Editing a nanobody against a Frigoribacterium zinc-ribbon protein

The surface this nanobody covered was a patch of beta strands, adjoining loops and a stretch of helix on a zinc-ribbon 15 domain-containing protein from an unclassified Frigoribacterium. Every structure and binding effect here was computed, and none was measured.

Target sequence: MFLLFGTSVRRTLLVTVVFICGYCDKNVPQRVEKLATRFTLFFVPLFTVRSRYTNQCSNCGGLTELTREQADRAVARQG

Starting nanobody: QVQLQESGGGLVQAGGSLRLSCAASERDYDDDAVGWFRQAPGREREFLAQIHVFIDIRYYAESVKDRTTISRDNAKNTVYLEMNNLNADDTGIYFCAAKVGSSKYEASGWKYWGQGTQVTVSS

Co-folded model of the target and the binder:
Amino acid sequence: MFLLFGTSVRRTLLVTVVFICGYCDKNVPQRVEKLATRFTLFFVPLFTVRSRYTNQCSNCGGLTELTREQADRAVARQG
Amino acid sequence: QVQLQESGGGLVQAGGSLRLSCAASERDYDDDAVGWFRQAPGREREFLAQIHVFIDIRYYAESVKDRTTISRDNAKNTVYLEMNNLNADDTGIYFCAAKVGSSKYEASGWKYWGQGTQVTVSS
Repeated sequence: MFLLFGTSVRRTLLVTVVFICGYCDKNVPQRVEKLATRFTLFFVPLFTVRSRYTNQCSNCGGLTELTREQADRAVARQG
Repeated sequence: QVQLQESGGGLVQAGGSLRLSCAASERDYDDDAVGWFRQAPGREREFLAQIHVFIDIRYYAESVKDRTTISRDNAKNTVYLEMNNLNADDTGIYFCAAKVGSSKYEASGWKYWGQGTQVTVSS
């Protein structure tokens, strides 16, 4: 038996919002996700060490990193 | 109907910075994107940057992305373009334009255009 520690990334879909993609120029669904990096011990996540937010176009796969405020605006738009 | 008005152009020294404004007459569209273009004499109009009005997602042309910033001011319904480290090749007429929402899965076009503002970079 050996001690296992590290990090894991947990992805959460926050919202899907339709708007014009800046890469493919099509008005298509965009996936807004939160990526939480957590410290793990024996594969058990104990706490979050950082969070990132992304937007990905459903048509072309174009990926954009968002600030927390931008992600919050996308969620509020669903409103 | 959207009316766009650029401002902030003029003469700039090489190595300097510019800050252009694009004021919109009204805020009609949550899905709208506002972009900046430029056109040098004898050349085709060139895309510089685009911002989604509500969500604030920003896109940049690869050729200028490391010295260009697009932003907006919610209170004034205004979109800004900042560009640093200017050189003579940045001389041209700068235009703002707006896309409006289209049918899903169809390409959008730049429907509304401003009059343009001249930027001249001197050595």

Numbering runs sequentially along each chain and does not follow an antibody scheme. Each round was built on the current lead and compared with it, and all edits were in the binder. The starting design could not be placed reliably on the target, so its residues had no contacts to report.

Round 1 tried I55V+I57S+Y105F, shrinking two CDR2 isoleucines and removing a hydroxyl in CDR3. On a quick pass, this seemed to hurt predicted binding, and it was dropped. No dependable pose emerged, so lost hydrophobic surface was only a guess at the cause.

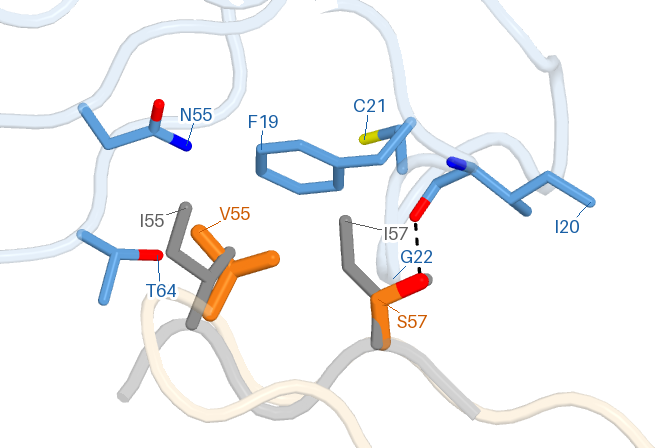
I55V+I57S near target F19, N55 and T64, with old side chains in gray overlaid on the new pose, new ones in orange and target residues in blue. Throughout, dashed lines are the polar contacts of just the one model drawn; only those that persist from model to model count as bonds in the text.

Round 2 put two acids and an aromatic ring into CDR3. With S102D+K104E+S108F, the binder's modelled hold on the target loosened, and the lead stayed. The placement was too uncertain to tell whether charge or bulk was responsible.

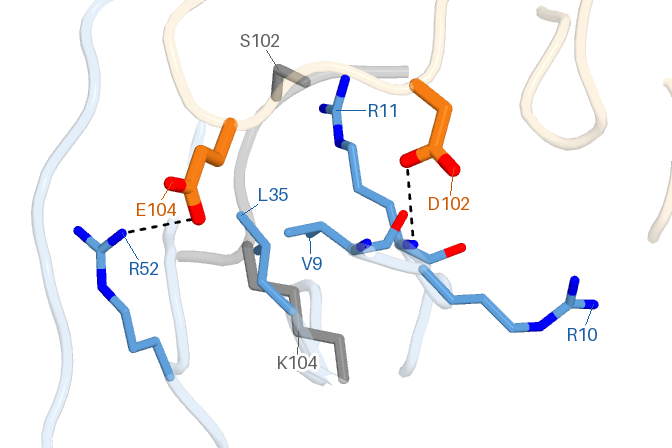
S102D+K104E near target R10, R11 and R52, with the old binder overlaid on the new pose.

Round 3 modified CDR2 and CDR3 through R58Q+S103G+K104Q, removing two positive charges. Predicted affinity held steady, and the edits were not kept. Binder Q104 rested against target V18, while binder Q58 and G103 grazed target Q70 and N27, respectively. Such modest contacts apparently added little.

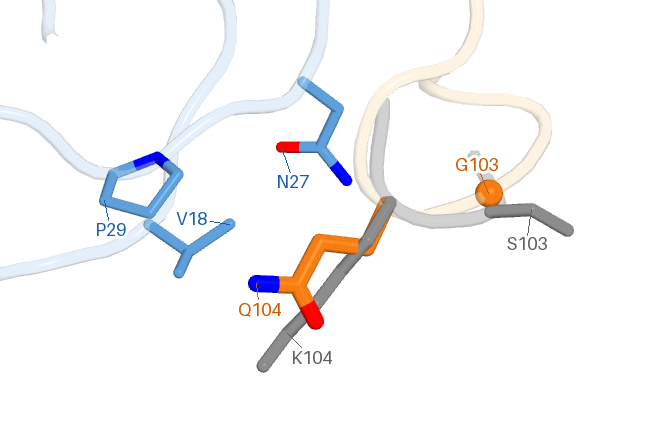
S103G+K104Q beside target V18, N27 and P29.

Round 4 was I55N+I57M+Y105F, which put an amide and a flexible methionine into CDR2. The variant showed reduced computed binding and was discarded. It had no trustworthy pose, and because it shared Y105F with round 1, the isoleucine replacements could not take the blame alone.

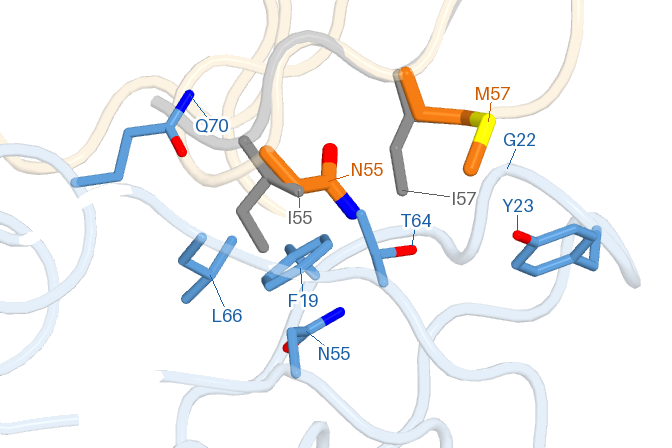
I55N+I57M near target F19, T64 and L66, with the old binder overlaid on the new pose.

Round 5 lengthened a CDR2 acid by one methylene with D56E. At a glance, the prediction looked binding-neutral, so the lead did not change. Binder E56 did form a salt bridge with target R73 and a backbone hydrogen bond to target Q70, but that pairing was evidently not enough by itself.

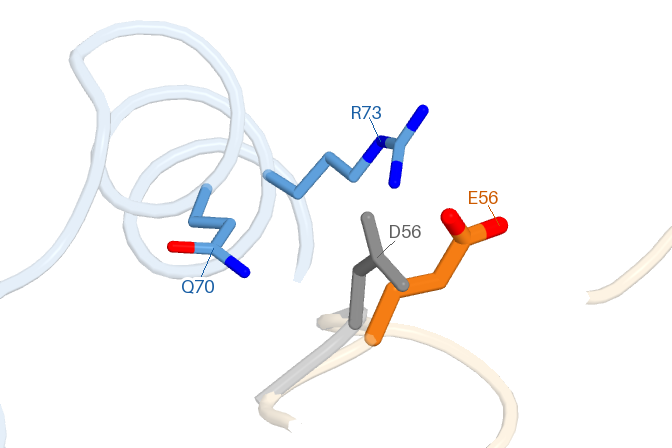
D56E with target Q70 and R73.

Round 6 traded a CDR2 phenyl ring for an acid and added a hydroxyl in CDR3. With F54E+A107S, the predicted hold was unchanged, and neither edit was retained. The binder found no settled position, leaving no contacts to interpret.

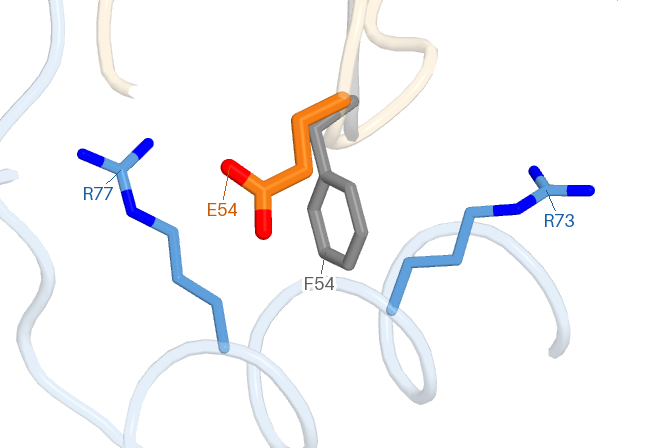
F54E near target R73 and R77.

Round 7 altered the binder through Q50T+S102E+E106Q, shortening a CDR2 side chain and moving a negative charge along CDR3. Computed affinity stayed about level, and the lead stood. The docking geometry remained unresolved.

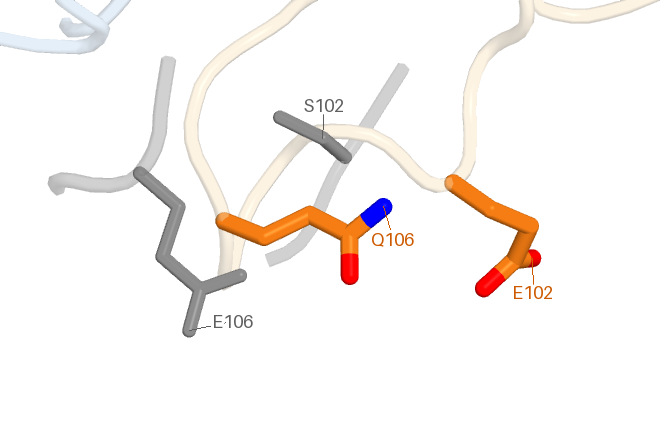
S102E+E106Q, with the old binder overlaid on the new pose and no target residue close enough to draw.

Round 8, D31L+I55F+I57V, made CDR1 greasier and resized the two CDR2 isoleucines. This variant showed weaker predicted binding and was set aside. No reliable contacts explained it, though simply adding hydrophobic character did not appear sufficient.

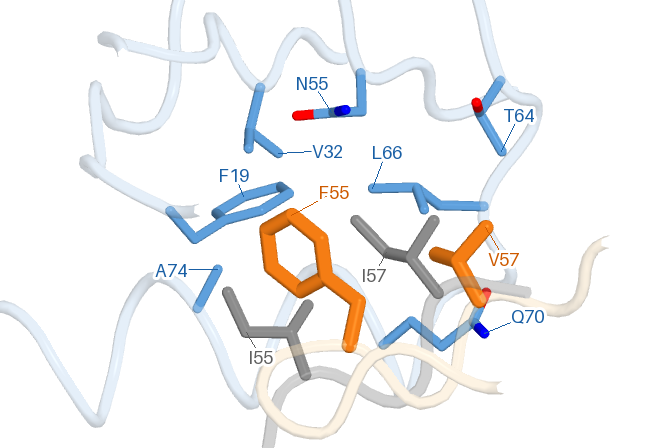
I55F+I57V among target F19, T64, L66 and A74.

Round 9 replaced two CDR3 serines with imidazole side chains, S102H+S108H. A quick look suggested no real effect on modelled binding. The pose was still in doubt, and the starting design remained the current lead.

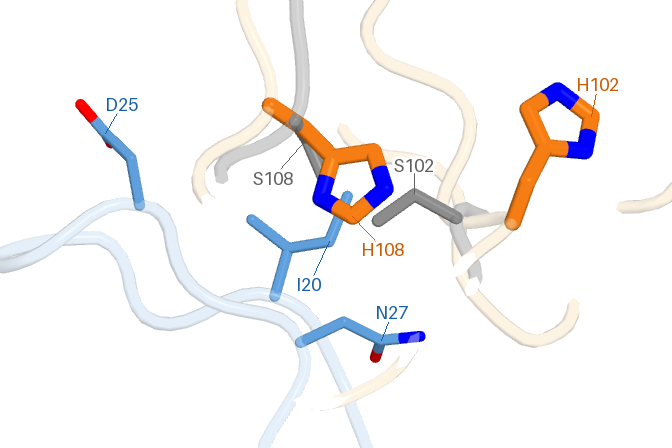
S102H+S108H near target I20, D25 and N27.

Round 10 combined a smaller polar residue and the longer acid in CDR2 with a branched hydrophobe in CDR3. With H52N+D56E+A107I, the modelled hold tightened, and this became the current lead. Binder E56 again engaged target Q70 and R73, binder I107 lay against target K26, and binder N52 just brushed target F19. Isoleucine can cover the aliphatic stem of a lysine, which may have helped. Since D56E alone had been neutral, the gain probably needed one or both of its companions.

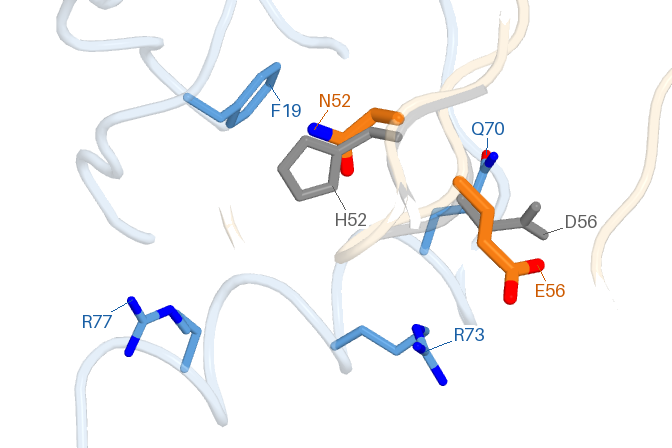
H52N+D56E with target F19, Q70 and R73.

Round 11 modified that lead through Y29S+K99R. Binder Y29 in CDR1 had no consistent partner, while K99 in CDR3 leaned on target I20 and formed a salt bridge with target D25. Predicted affinity rose sharply, and both edits were carried forward. R99 kept those interactions and also packed against D25, whereas S29 stayed out of steady contact. Elsewhere, binder Y59 picked up target C21, and binder D31 let go of target F19 and N27. Arginine's broad, flat guanidinium pairs well with a carboxylate, making it a plausible contributor, but neither edit was tested alone.

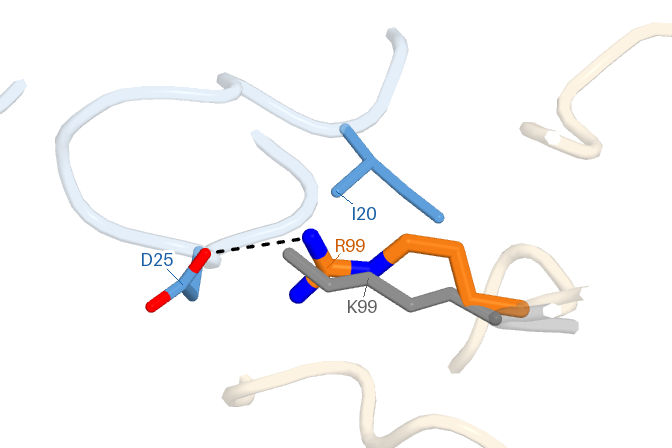
K99R beside target I20 and D25.

Round 12 was I55T+V100I. Binder I55 had been nestled against target F19 and A74, and V100 in CDR3 only skimmed target I20. The variant showed greatly reduced predicted binding and was rejected. It no longer had a dependable pose. A hydroxyl in place of hydrocarbon would be a poor match for that nonpolar patch, although extra bulk at binder position 100 could also have mattered.

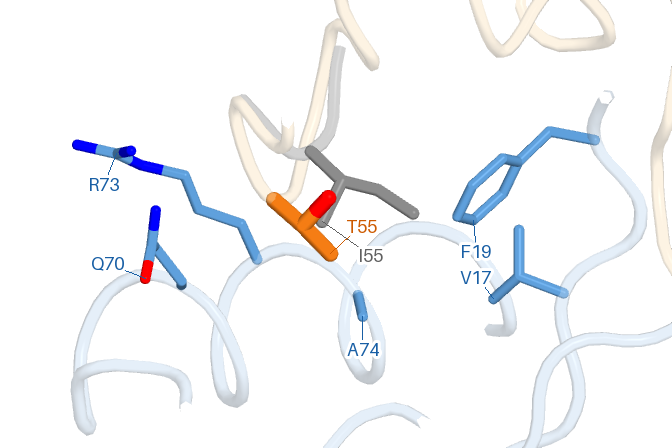
I55T near target F19, R73 and A74.

Round 13 tried V53W+G101A. Binder V53 in CDR2 made no lasting contact, and G101 in CDR3 lightly touched target I20 and N27. On a quick pass, the computed result seemed binding-neutral, and the lead was retained. W53 found no steady partner and A101 kept the same faint contacts, suggesting that both positions had room but gained little from these side chains.

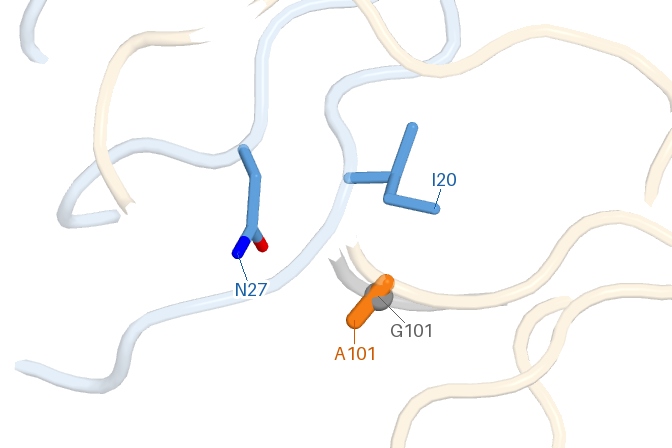
G101A with target I20 and N27.

Round 14 introduced Q50E+I55L+R99Y. Binder Q50 had grazed target G22, I55 sat on target F19 and A74, and R99 engaged target I20 and D25. With these edits, the expected hold loosened drastically, so they were dropped. The binder could no longer be placed with confidence. Tyrosine cannot replace the salt bridge to D25, but the added acid and leucine's different branching were suspects too.

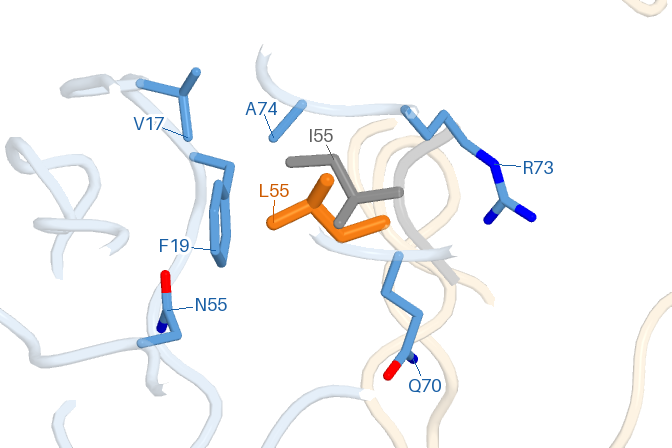
I55L among target V17, F19 and A74.

Round 15 changed the binder through E56I+Y59F+K104H. E56 had contacted target Q70 and R73, and K104 had brushed target V18 and N27. Binder Y59 in CDR2 lay across target C21, G22 and Y23, hydrogen bonding to the G22 backbone. Modelled affinity fell steeply, and the lead stayed. No credible pose remained. Losing the charge that met R73, the tyrosine hydroxyl or both was a reasonable explanation, though the histidine could not be cleared.

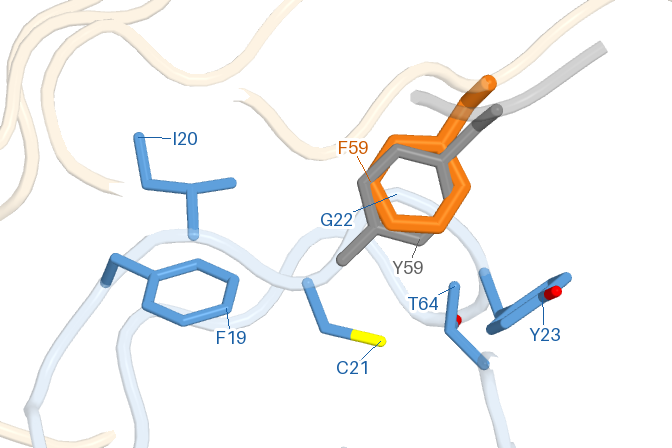
Y59F beside target C21, G22 and Y23.

Round 16 made the single edit G101S, at the glycine that skimmed target I20 and N27. The variant showed improved predicted binding and became the current lead. S101 touched the same residues just as lightly, so its contacts did not explain the gain. Serine might have steadied CDR3, but alanine had brought no benefit alongside V53W, so merely replacing a flexible glycine was a doubtful explanation.

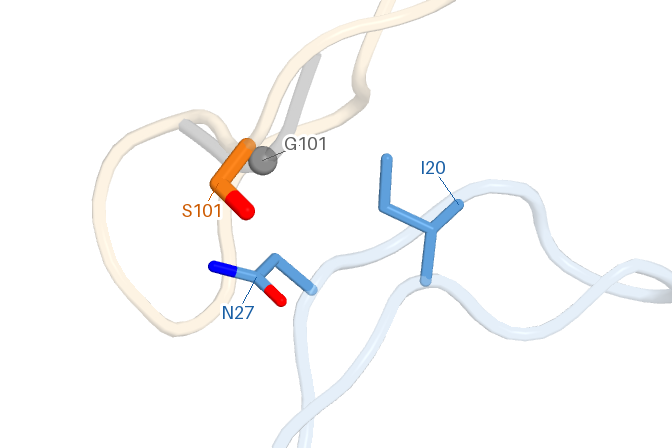
G101S with target I20 and N27.

Round 17 was Y59L+Y105N+S108K. Binder Y59 covered target C21, G22 and Y23. Binder Y105 rested on target V28 and P29 and shared a backbone hydrogen bond with target N27, while binder S108 sat against target I20 and paired backbones with target D25. At first look, this seemed to hurt predicted binding badly, and it was not kept. L59 lost C21, N105 only grazed target K26, and K108 had no stable contact. Binder N52 and F54 gained packing on target F19, as did S101 on target I20, but binder I55 lost target R73, K104 lost target P29, and E106 lost its backbone bond to target N27. The likely problem was that CDR3 had come unzipped from the target strand, though no single edit could be blamed.

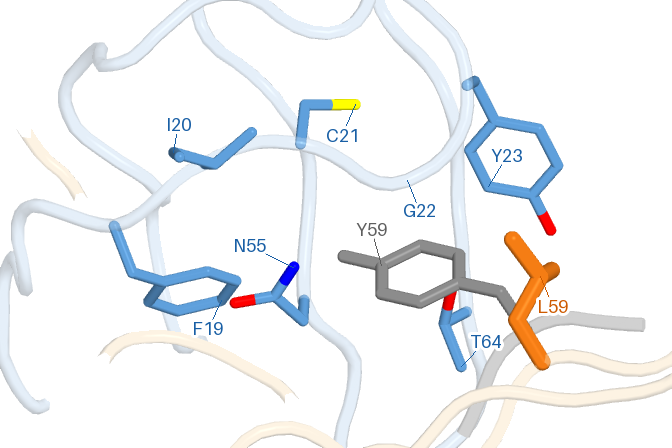
Y59L near target C21, G22 and Y23.

The best design overall was the round 16 lead, carrying Y29S+H52N+D56E+K99R+G101S+A107I. Its predicted binding was far better than that of the start, with moderate confidence in the modelled interface.

Final nanobody: QVQLQESGGGLVQAGGSLRLSCAASERDSDDDAVGWFRQAPGREREFLAQINVFIEIRYYAESVKDRTTISRDNAKNTVYLEMNNLNADDTGIYFCAARVSSSKYEISGWKYWGQGTQVTVSS

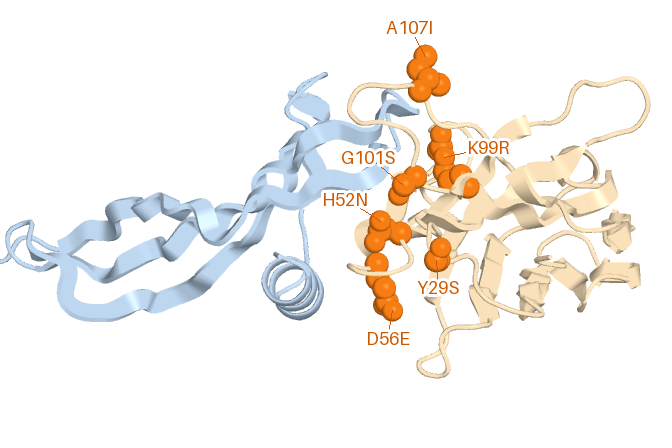
The whole final complex, with the target in pale blue, the binder in pale orange and side chains that differ from the start as orange spheres.

The predictions favored a binder whose CDR3 ran along the target strand, with the backbones of Y105 and E106 bonded to target N27 and that of S108 to target D25. Around this pairing, the best design had an aromatic ring at binder 105 over target V28 and P29, a branched hydrophobe at 107 against target K26, and a small residue at 108. Serine at binder 101 was the only edit that improved predicted binding on its own. From CDR1, D32 hydrogen bonded to the backbone of target I20.

In CDR2, the models favored isoleucines at 55 and 57 around target F19, and tyrosine at 59 over target C21 to Y23. They also favored matched charges, with binder glutamate 56 facing target R73 and binder arginine 99 facing target D25. They argued against replacing binder I55, since every variant that did so fared worse, and against removing either salt bridge or trimming the tyrosines at 59 and 105. Those warnings all came from combined edits, so they marked positions to handle carefully without proving any one residue essential.